Engineer: The target is a cytidyltransferase-like domain-containing protein, or possibly one domain of it: MADAKKSRKRKRVGITAGAFDLCHAGHFLMFDEARRACDYLIVCLQEDPSRDRPEKNKPVMTLAERMIILRGIKYIDEIVPYKTERDLYNILRTRKPDIRIIGADWRGKLFTGHDLPIKMHYNSRSHNYSSSALRERVWKEENAKRTKSKKSRRSK

The starting design is a 65-residue minibinder: QNELLEALDPVLEAFSEEDREEFKSIYRSTPSENIIGFSIKDGKLILQYIDENGKEQTREYQELQ

Where do they meet?

Analyst: The binder's first helix lies against target Leu63, Ala64, Met67 and the stretch from Pro81 to Lys83. Its first strand pairs with the target's backbone at Ile79, near target Arg71. All structures here are computed, so every binding effect is a prediction rather than a measurement.

Engineer: Each change is made to the working design, meaning the best binder so far. How does the p.Pro10Ile mutant bind compared with it?

Analyst: It is predicted to bind more weakly. Pro10, in the binder's first helix, rests against target Ala64. The mutant cannot be placed reliably, so its contacts are unknown, but a branched side chain may fit here less well than proline's compact ring.

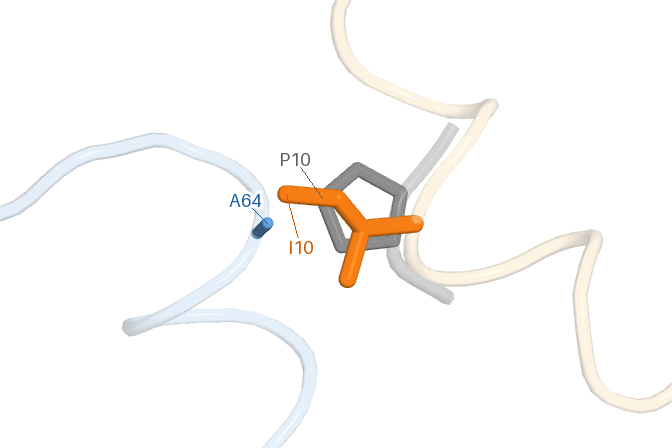
The p.Pro10Ile mutant is laid onto the earlier pose near target Ala64, with the old side chain gray, the new one orange and the target's residues blue. In every panel, a dashed line is a polar contact in that particular model; some don't hold up in repeat predictions, and the text doesn't count them.

Engineer: In which direction does p.Glu63Lys push binding?

Analyst: Downward, in the prediction. Glu63, on a binder loop, forms a salt bridge with target Arg71. Lysine reverses the charge and probably replaces attraction with repulsion, though there is no dependable model of the mutant complex to confirm that.

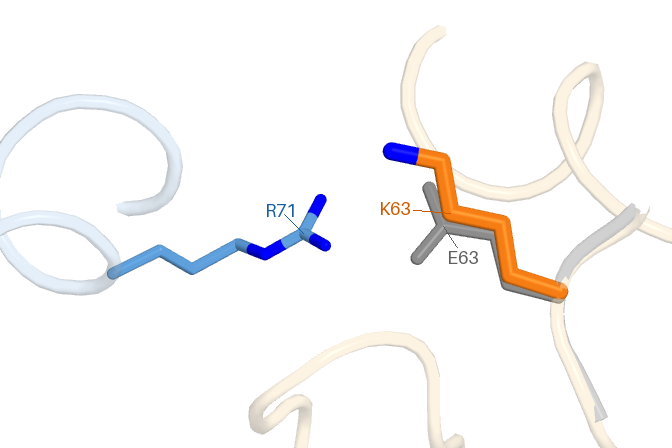
The p.Glu63Lys mutant is laid onto the earlier pose beside target Arg71.

Engineer: How does p.Phe38Ser fare against the target?

Analyst: It is expected to fare worse. Phe38, on the binder's first strand, lies against target Pro81, and aromatic rings pair well with proline. Small, polar serine would plausibly leave that surface uncovered, but how this mutant docks is uncertain.

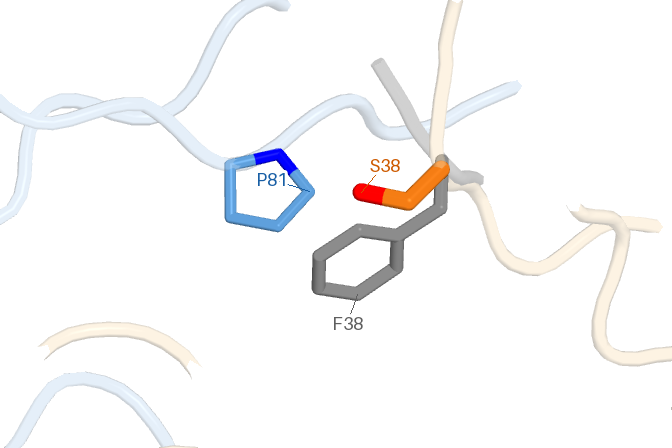
The p.Phe38Ser change is shown with target Pro81.

Engineer: For p.Pro10Val, which way does binding move, if at all?

Analyst: Downward: predicted binding deteriorates. No trustworthy arrangement shows whether valine keeps proline's contact with target Ala64. Valine and isoleucine both branch next to the backbone, so that shape may be unsuitable, or proline may help set the local shape of the helix.

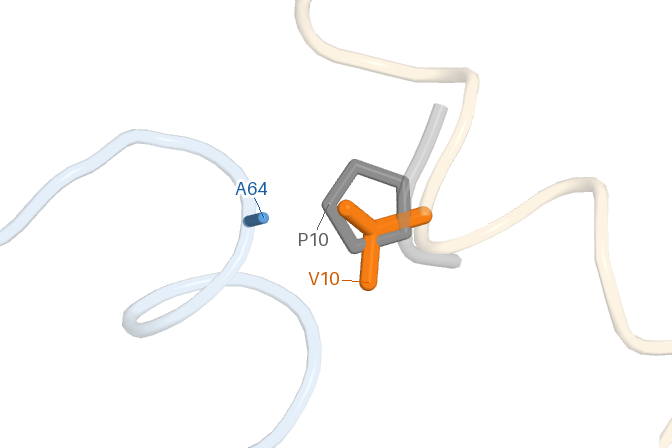
The p.Pro10Val mutant is laid onto the earlier pose near target Ala64.

Engineer: Does p.Leu8Trp help, hurt or make no difference?

Analyst: It hurts predicted binding. Leu8, in the binder's first helix, nestles among target Leu63, Met67 and Pro81. Tryptophan may be too bulky for that hydrophobic patch, although the mutant's placement is too doubtful to show a clash.

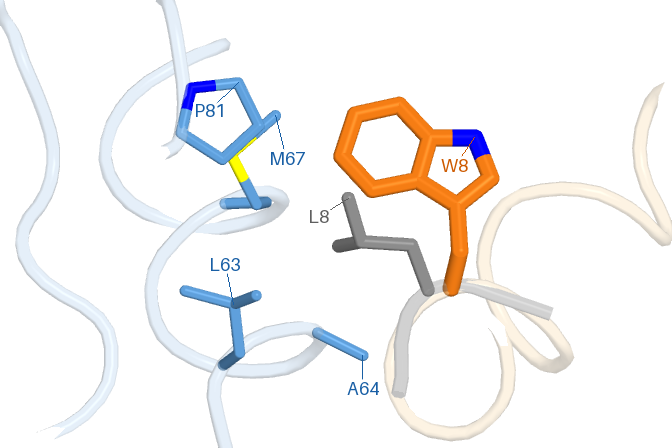
The p.Leu8Trp change is shown with target Leu63, Ala64, Met67 and Pro81.

Engineer: How does p.Ile40Phe bind compared with the working design?

Analyst: Far more tightly, by prediction, and the change is carried forward. On the binder's first strand, Ile40 touches target Arg71 and makes a backbone hydrogen bond with target Ile79. Phe40 keeps both and also reaches target Met67. Its flat ring plausibly fits well against the methionine and the long arginine side chain.

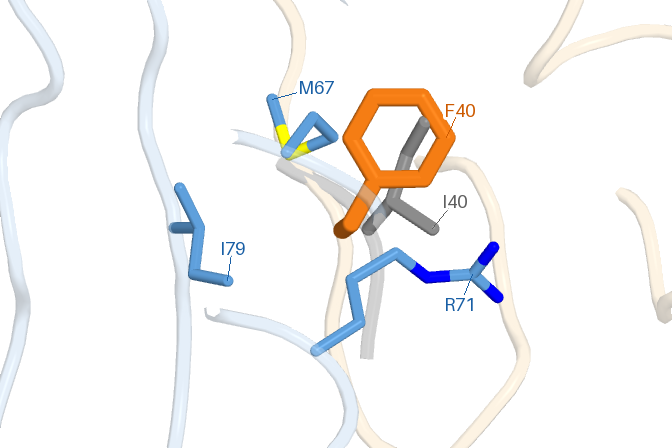
The p.Ile40Phe change is shown with target Met67, Arg71 and Ile79.

Engineer: Which way does p.Phe40Val push binding?

Analyst: Sharply downward, in the prediction. Valine still touches target Met67 and Arg71 and keeps the backbone bond, while binder Val11 loses contact with target Ile68. The smaller side chain probably fills the space less completely.

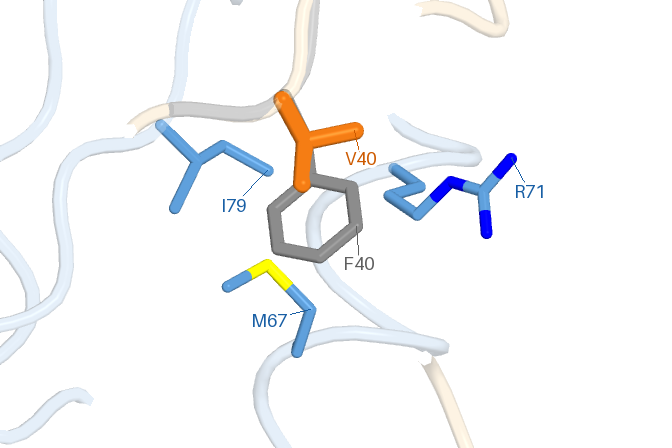
The p.Phe40Val change is shown with target Met67, Arg71 and Ile79.

Engineer: How does p.Phe15Trp fare?

Analyst: It is predicted to fare better, and Trp15 joins Phe40 in the working design. Phe15, on a binder loop, has no lasting contact with the target, whereas tryptophan lies against target Arg71. The larger ring system may supply both the reach and an electron-rich face suited to a positive charge.

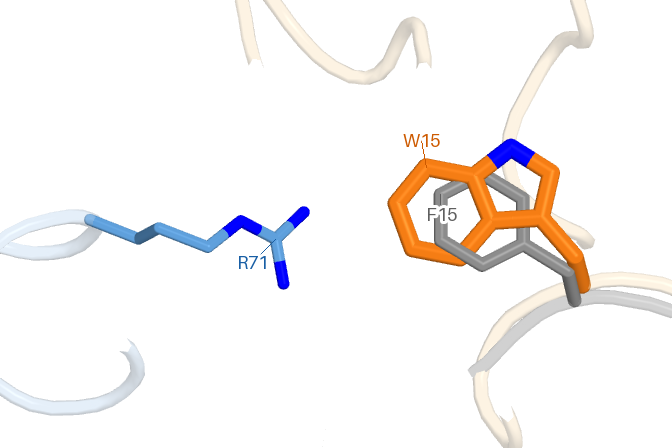
The p.Phe15Trp change is shown with target Arg71.

Engineer: For p.Phe40Leu, what is the direction of any shift?

Analyst: Downward: computed binding deteriorates greatly. Leucine retains the contacts with target Met67, Arg71 and Ile79, and binder Leu4 even gains one with target Leu63. The contacts alone don't explain the drop, which suggests that shape matters at this position as well as hydrophobicity.

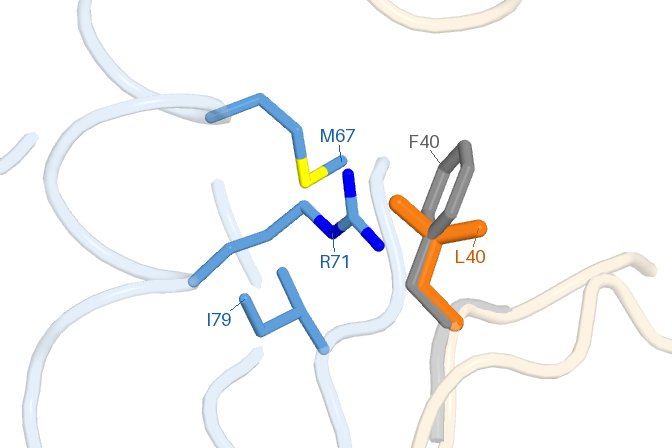
The p.Phe40Leu change is shown with target Met67, Arg71 and Ile79.

Engineer: Is p.Ile36Leu helpful, harmful or neutral?

Analyst: About neutral, as modelled, so Ile36 stays. This residue on the binder's first strand only grazes target Thr94, and leucine makes no persistent contact. So marginal an interaction seems to contribute little.

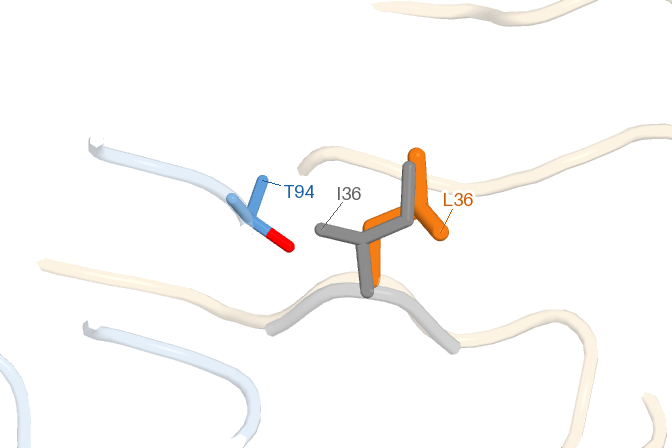
The p.Ile36Leu change is shown with target Thr94.

Engineer: How does p.Glu60Val bind relative to the working design?

Analyst: It is predicted to bind about as well, and is not adopted. Position 60 is on the binder's third strand, where neither glutamate nor valine steadily engages the target. Removing the charge therefore appears to cost the interface nothing.

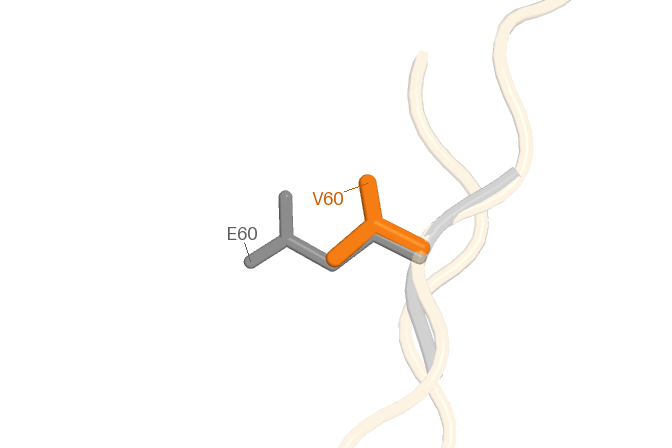
The p.Glu60Val change is shown with no target residue close enough to draw.

Engineer: Where does p.Arg59Ile push binding?

Analyst: Nowhere much; predicted binding stays put, and Arg59 remains. It too sits on the binder's third strand without a regular partner on the target, and hydrophobic isoleucine finds none either.

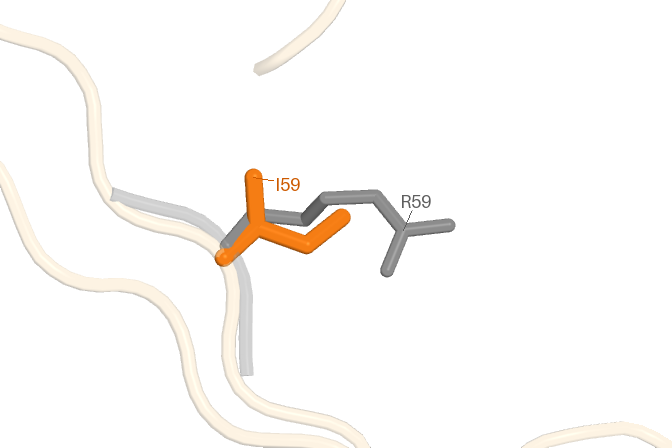
The p.Arg59Ile change is shown with no target residue close enough to draw.

Engineer: How does p.Phe40Ile fare, now that Trp15 is present?

Analyst: It is expected to fare worse. The restored isoleucine touches target Met67 and Arg71 and keeps the backbone bond, so simply reaching Met67 cannot account for phenylalanine's advantage. Binder Trp15 loses its contact with Arg71, suggesting that Phe40 helps arrange that cluster.

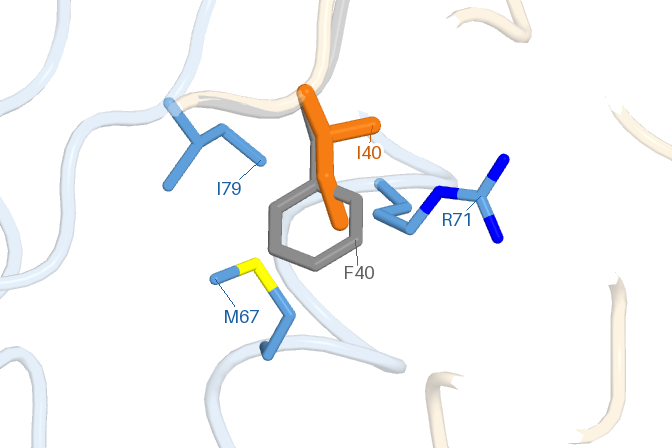
The p.Phe40Ile change is shown with target Met67, Arg71 and Ile79.

Engineer: For p.Lys41Met, does binding move either way?

Analyst: No real shift is predicted, and Lys41 is retained. From the binder's first strand, lysine leans on target Tyr40 and Glu78, while methionine touches only Glu78. Lysine forms no salt bridge with that glutamate, which may be why its charge is dispensable.

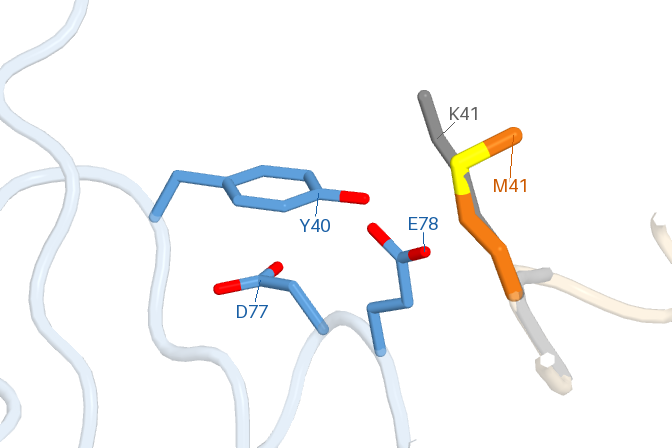
The p.Lys41Met change is shown with target Tyr40, Asp77 and Glu78.

Engineer: Does p.Phe40Tyr help, hurt or leave binding alone?

Analyst: It hurts badly, in the prediction. Tyrosine preserves the contacts with target Met67, Arg71 and Ile79, but binder Trp15 comes away from Arg71. The only addition is a hydroxyl, which may be too polar or take up too much room here. An aromatic ring alone appears insufficient.

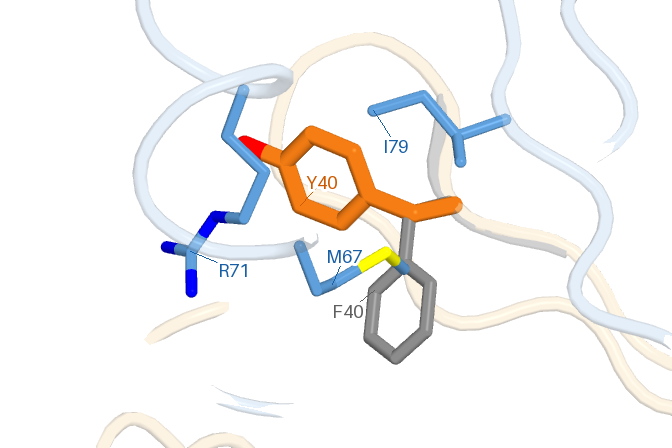
The p.Phe40Tyr change is shown with target Met67, Arg71 and Ile79.

Engineer: How does p.Leu8Tyr bind compared with the working design?

Analyst: More weakly, as computed. Tyrosine still touches target Leu63 and Pro81 and adds a hydrogen bond to target Glu47, but gives up Met67. Along the helix, binder Glu3 loses its salt bridge to target Lys83, and binder Leu4 parts from target Pro81 and Tyr82. As with tryptophan, bulk may be the trouble, unsettling more than one hydrogen bond can repay.

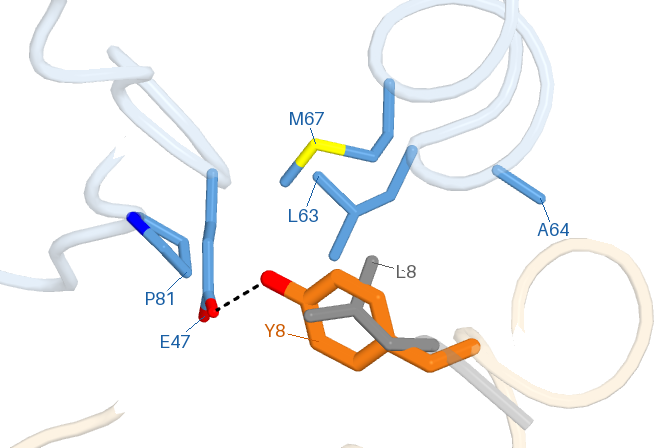
The p.Leu8Tyr change is shown with target Glu47, Leu63, Ala64, Met67 and Pro81.

Engineer: In which direction does p.Glu63Asp push binding?

Analyst: Steeply downward, by prediction. Aspartate keeps the salt bridge to target Arg71, yet binder Trp15 loses that arginine and binder Leu4 loses target Tyr82. Being one carbon shorter, aspartate may hold Arg71 in a less useful position. Together with the lysine mutant, this suggests that both charge and reach matter.

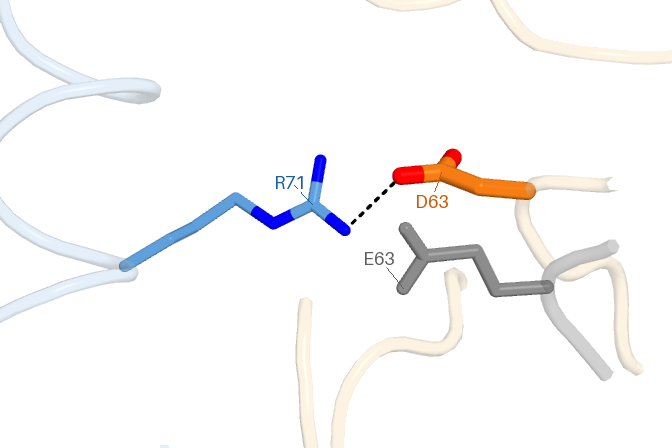
The p.Glu63Asp change is shown with target Arg71.

Engineer: How does p.Phe38Glu fare?

Analyst: Far worse, in the prediction. Glutamate still meets target Pro81, which binder Phe40 now touches too. However, binder Leu4 loses target Tyr82 and binder Leu8 loses target Met67. Like serine, glutamate probably lacks the broad nonpolar face that suits this spot.

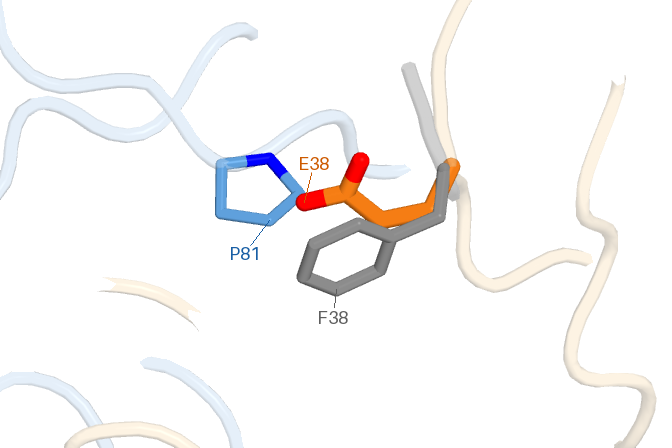
The p.Phe38Glu change is shown with target Pro81.

Engineer: For p.Leu4Phe, which way does binding go, if anywhere?

Analyst: Predicted binding is about level, so Leu4 stays. In the binder's first helix, leucine touches target Glu47, Pro81, Tyr82 and Lys83, and phenylalanine adds target Leu63. Elsewhere, binder Phe40 gains target Pro81 but loses Arg71, binder Leu8 loses Pro81, and binder Glu3 loses its salt bridge to Lys83. The gains and losses may cancel.

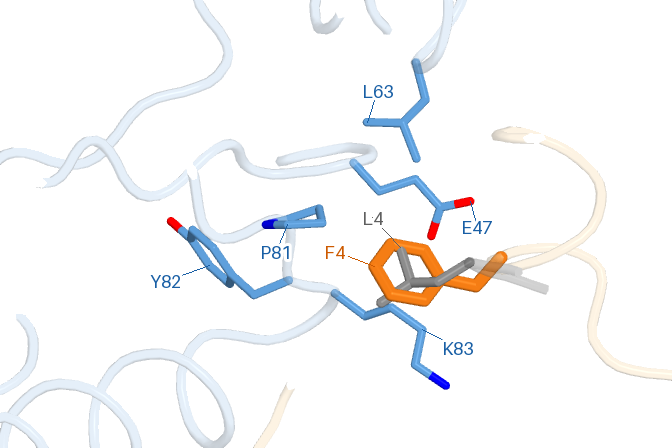
The p.Leu4Phe change is shown with target Glu47, Leu63, Pro81, Tyr82 and Lys83.

Engineer: Which design is best overall?

Analyst: The one carrying p.Ile40Phe and p.Phe15Trp. It is predicted to bind far better than the starting design, and its interface is modelled with confidence. Its sequence is: QNELLEALDPVLEAWSEEDREEFKSIYRSTPSENIIGFSFKDGKLILQYIDENGKEQTREYQELQ

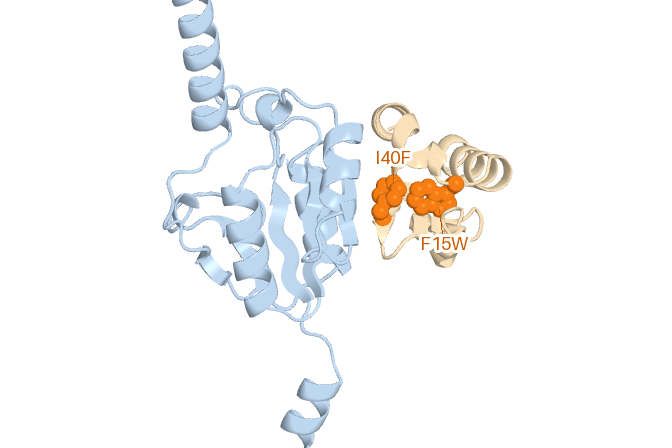
The final complex is shown with the target pale blue, the binder pale orange, and the side chains of binder Trp15 and Phe40 as orange spheres.

Engineer: What does this target want from a binder?

Analyst: The predictions favor surrounding target Arg71 with binder Phe40, Trp15 and Glu63. Position 40 also covers target Met67 and bonds to the backbone of target Ile79, and phenylalanine there outperforms valine, leucine, isoleucine and tyrosine. At binder position 63 they favor glutamate over a shorter acid or a reversed charge.

They also favor closely fitted nonpolar residues across the neighboring surface: binder Phe38 against target Pro81, binder Leu8 among target Leu63, Met67 and Pro81, and binder Pro10 against target Ala64. That argues for avoiding polar residues at 38, large aromatics at 8, and valine or isoleucine at 10.

Binder position 4 accepts leucine or phenylalanine, and the changes tried at 36, 41, 59 and 60 make little predicted difference. Binder Glu3, Ala7, Val11 and Ser39 also contact the target, but no mutant tests what those positions prefer.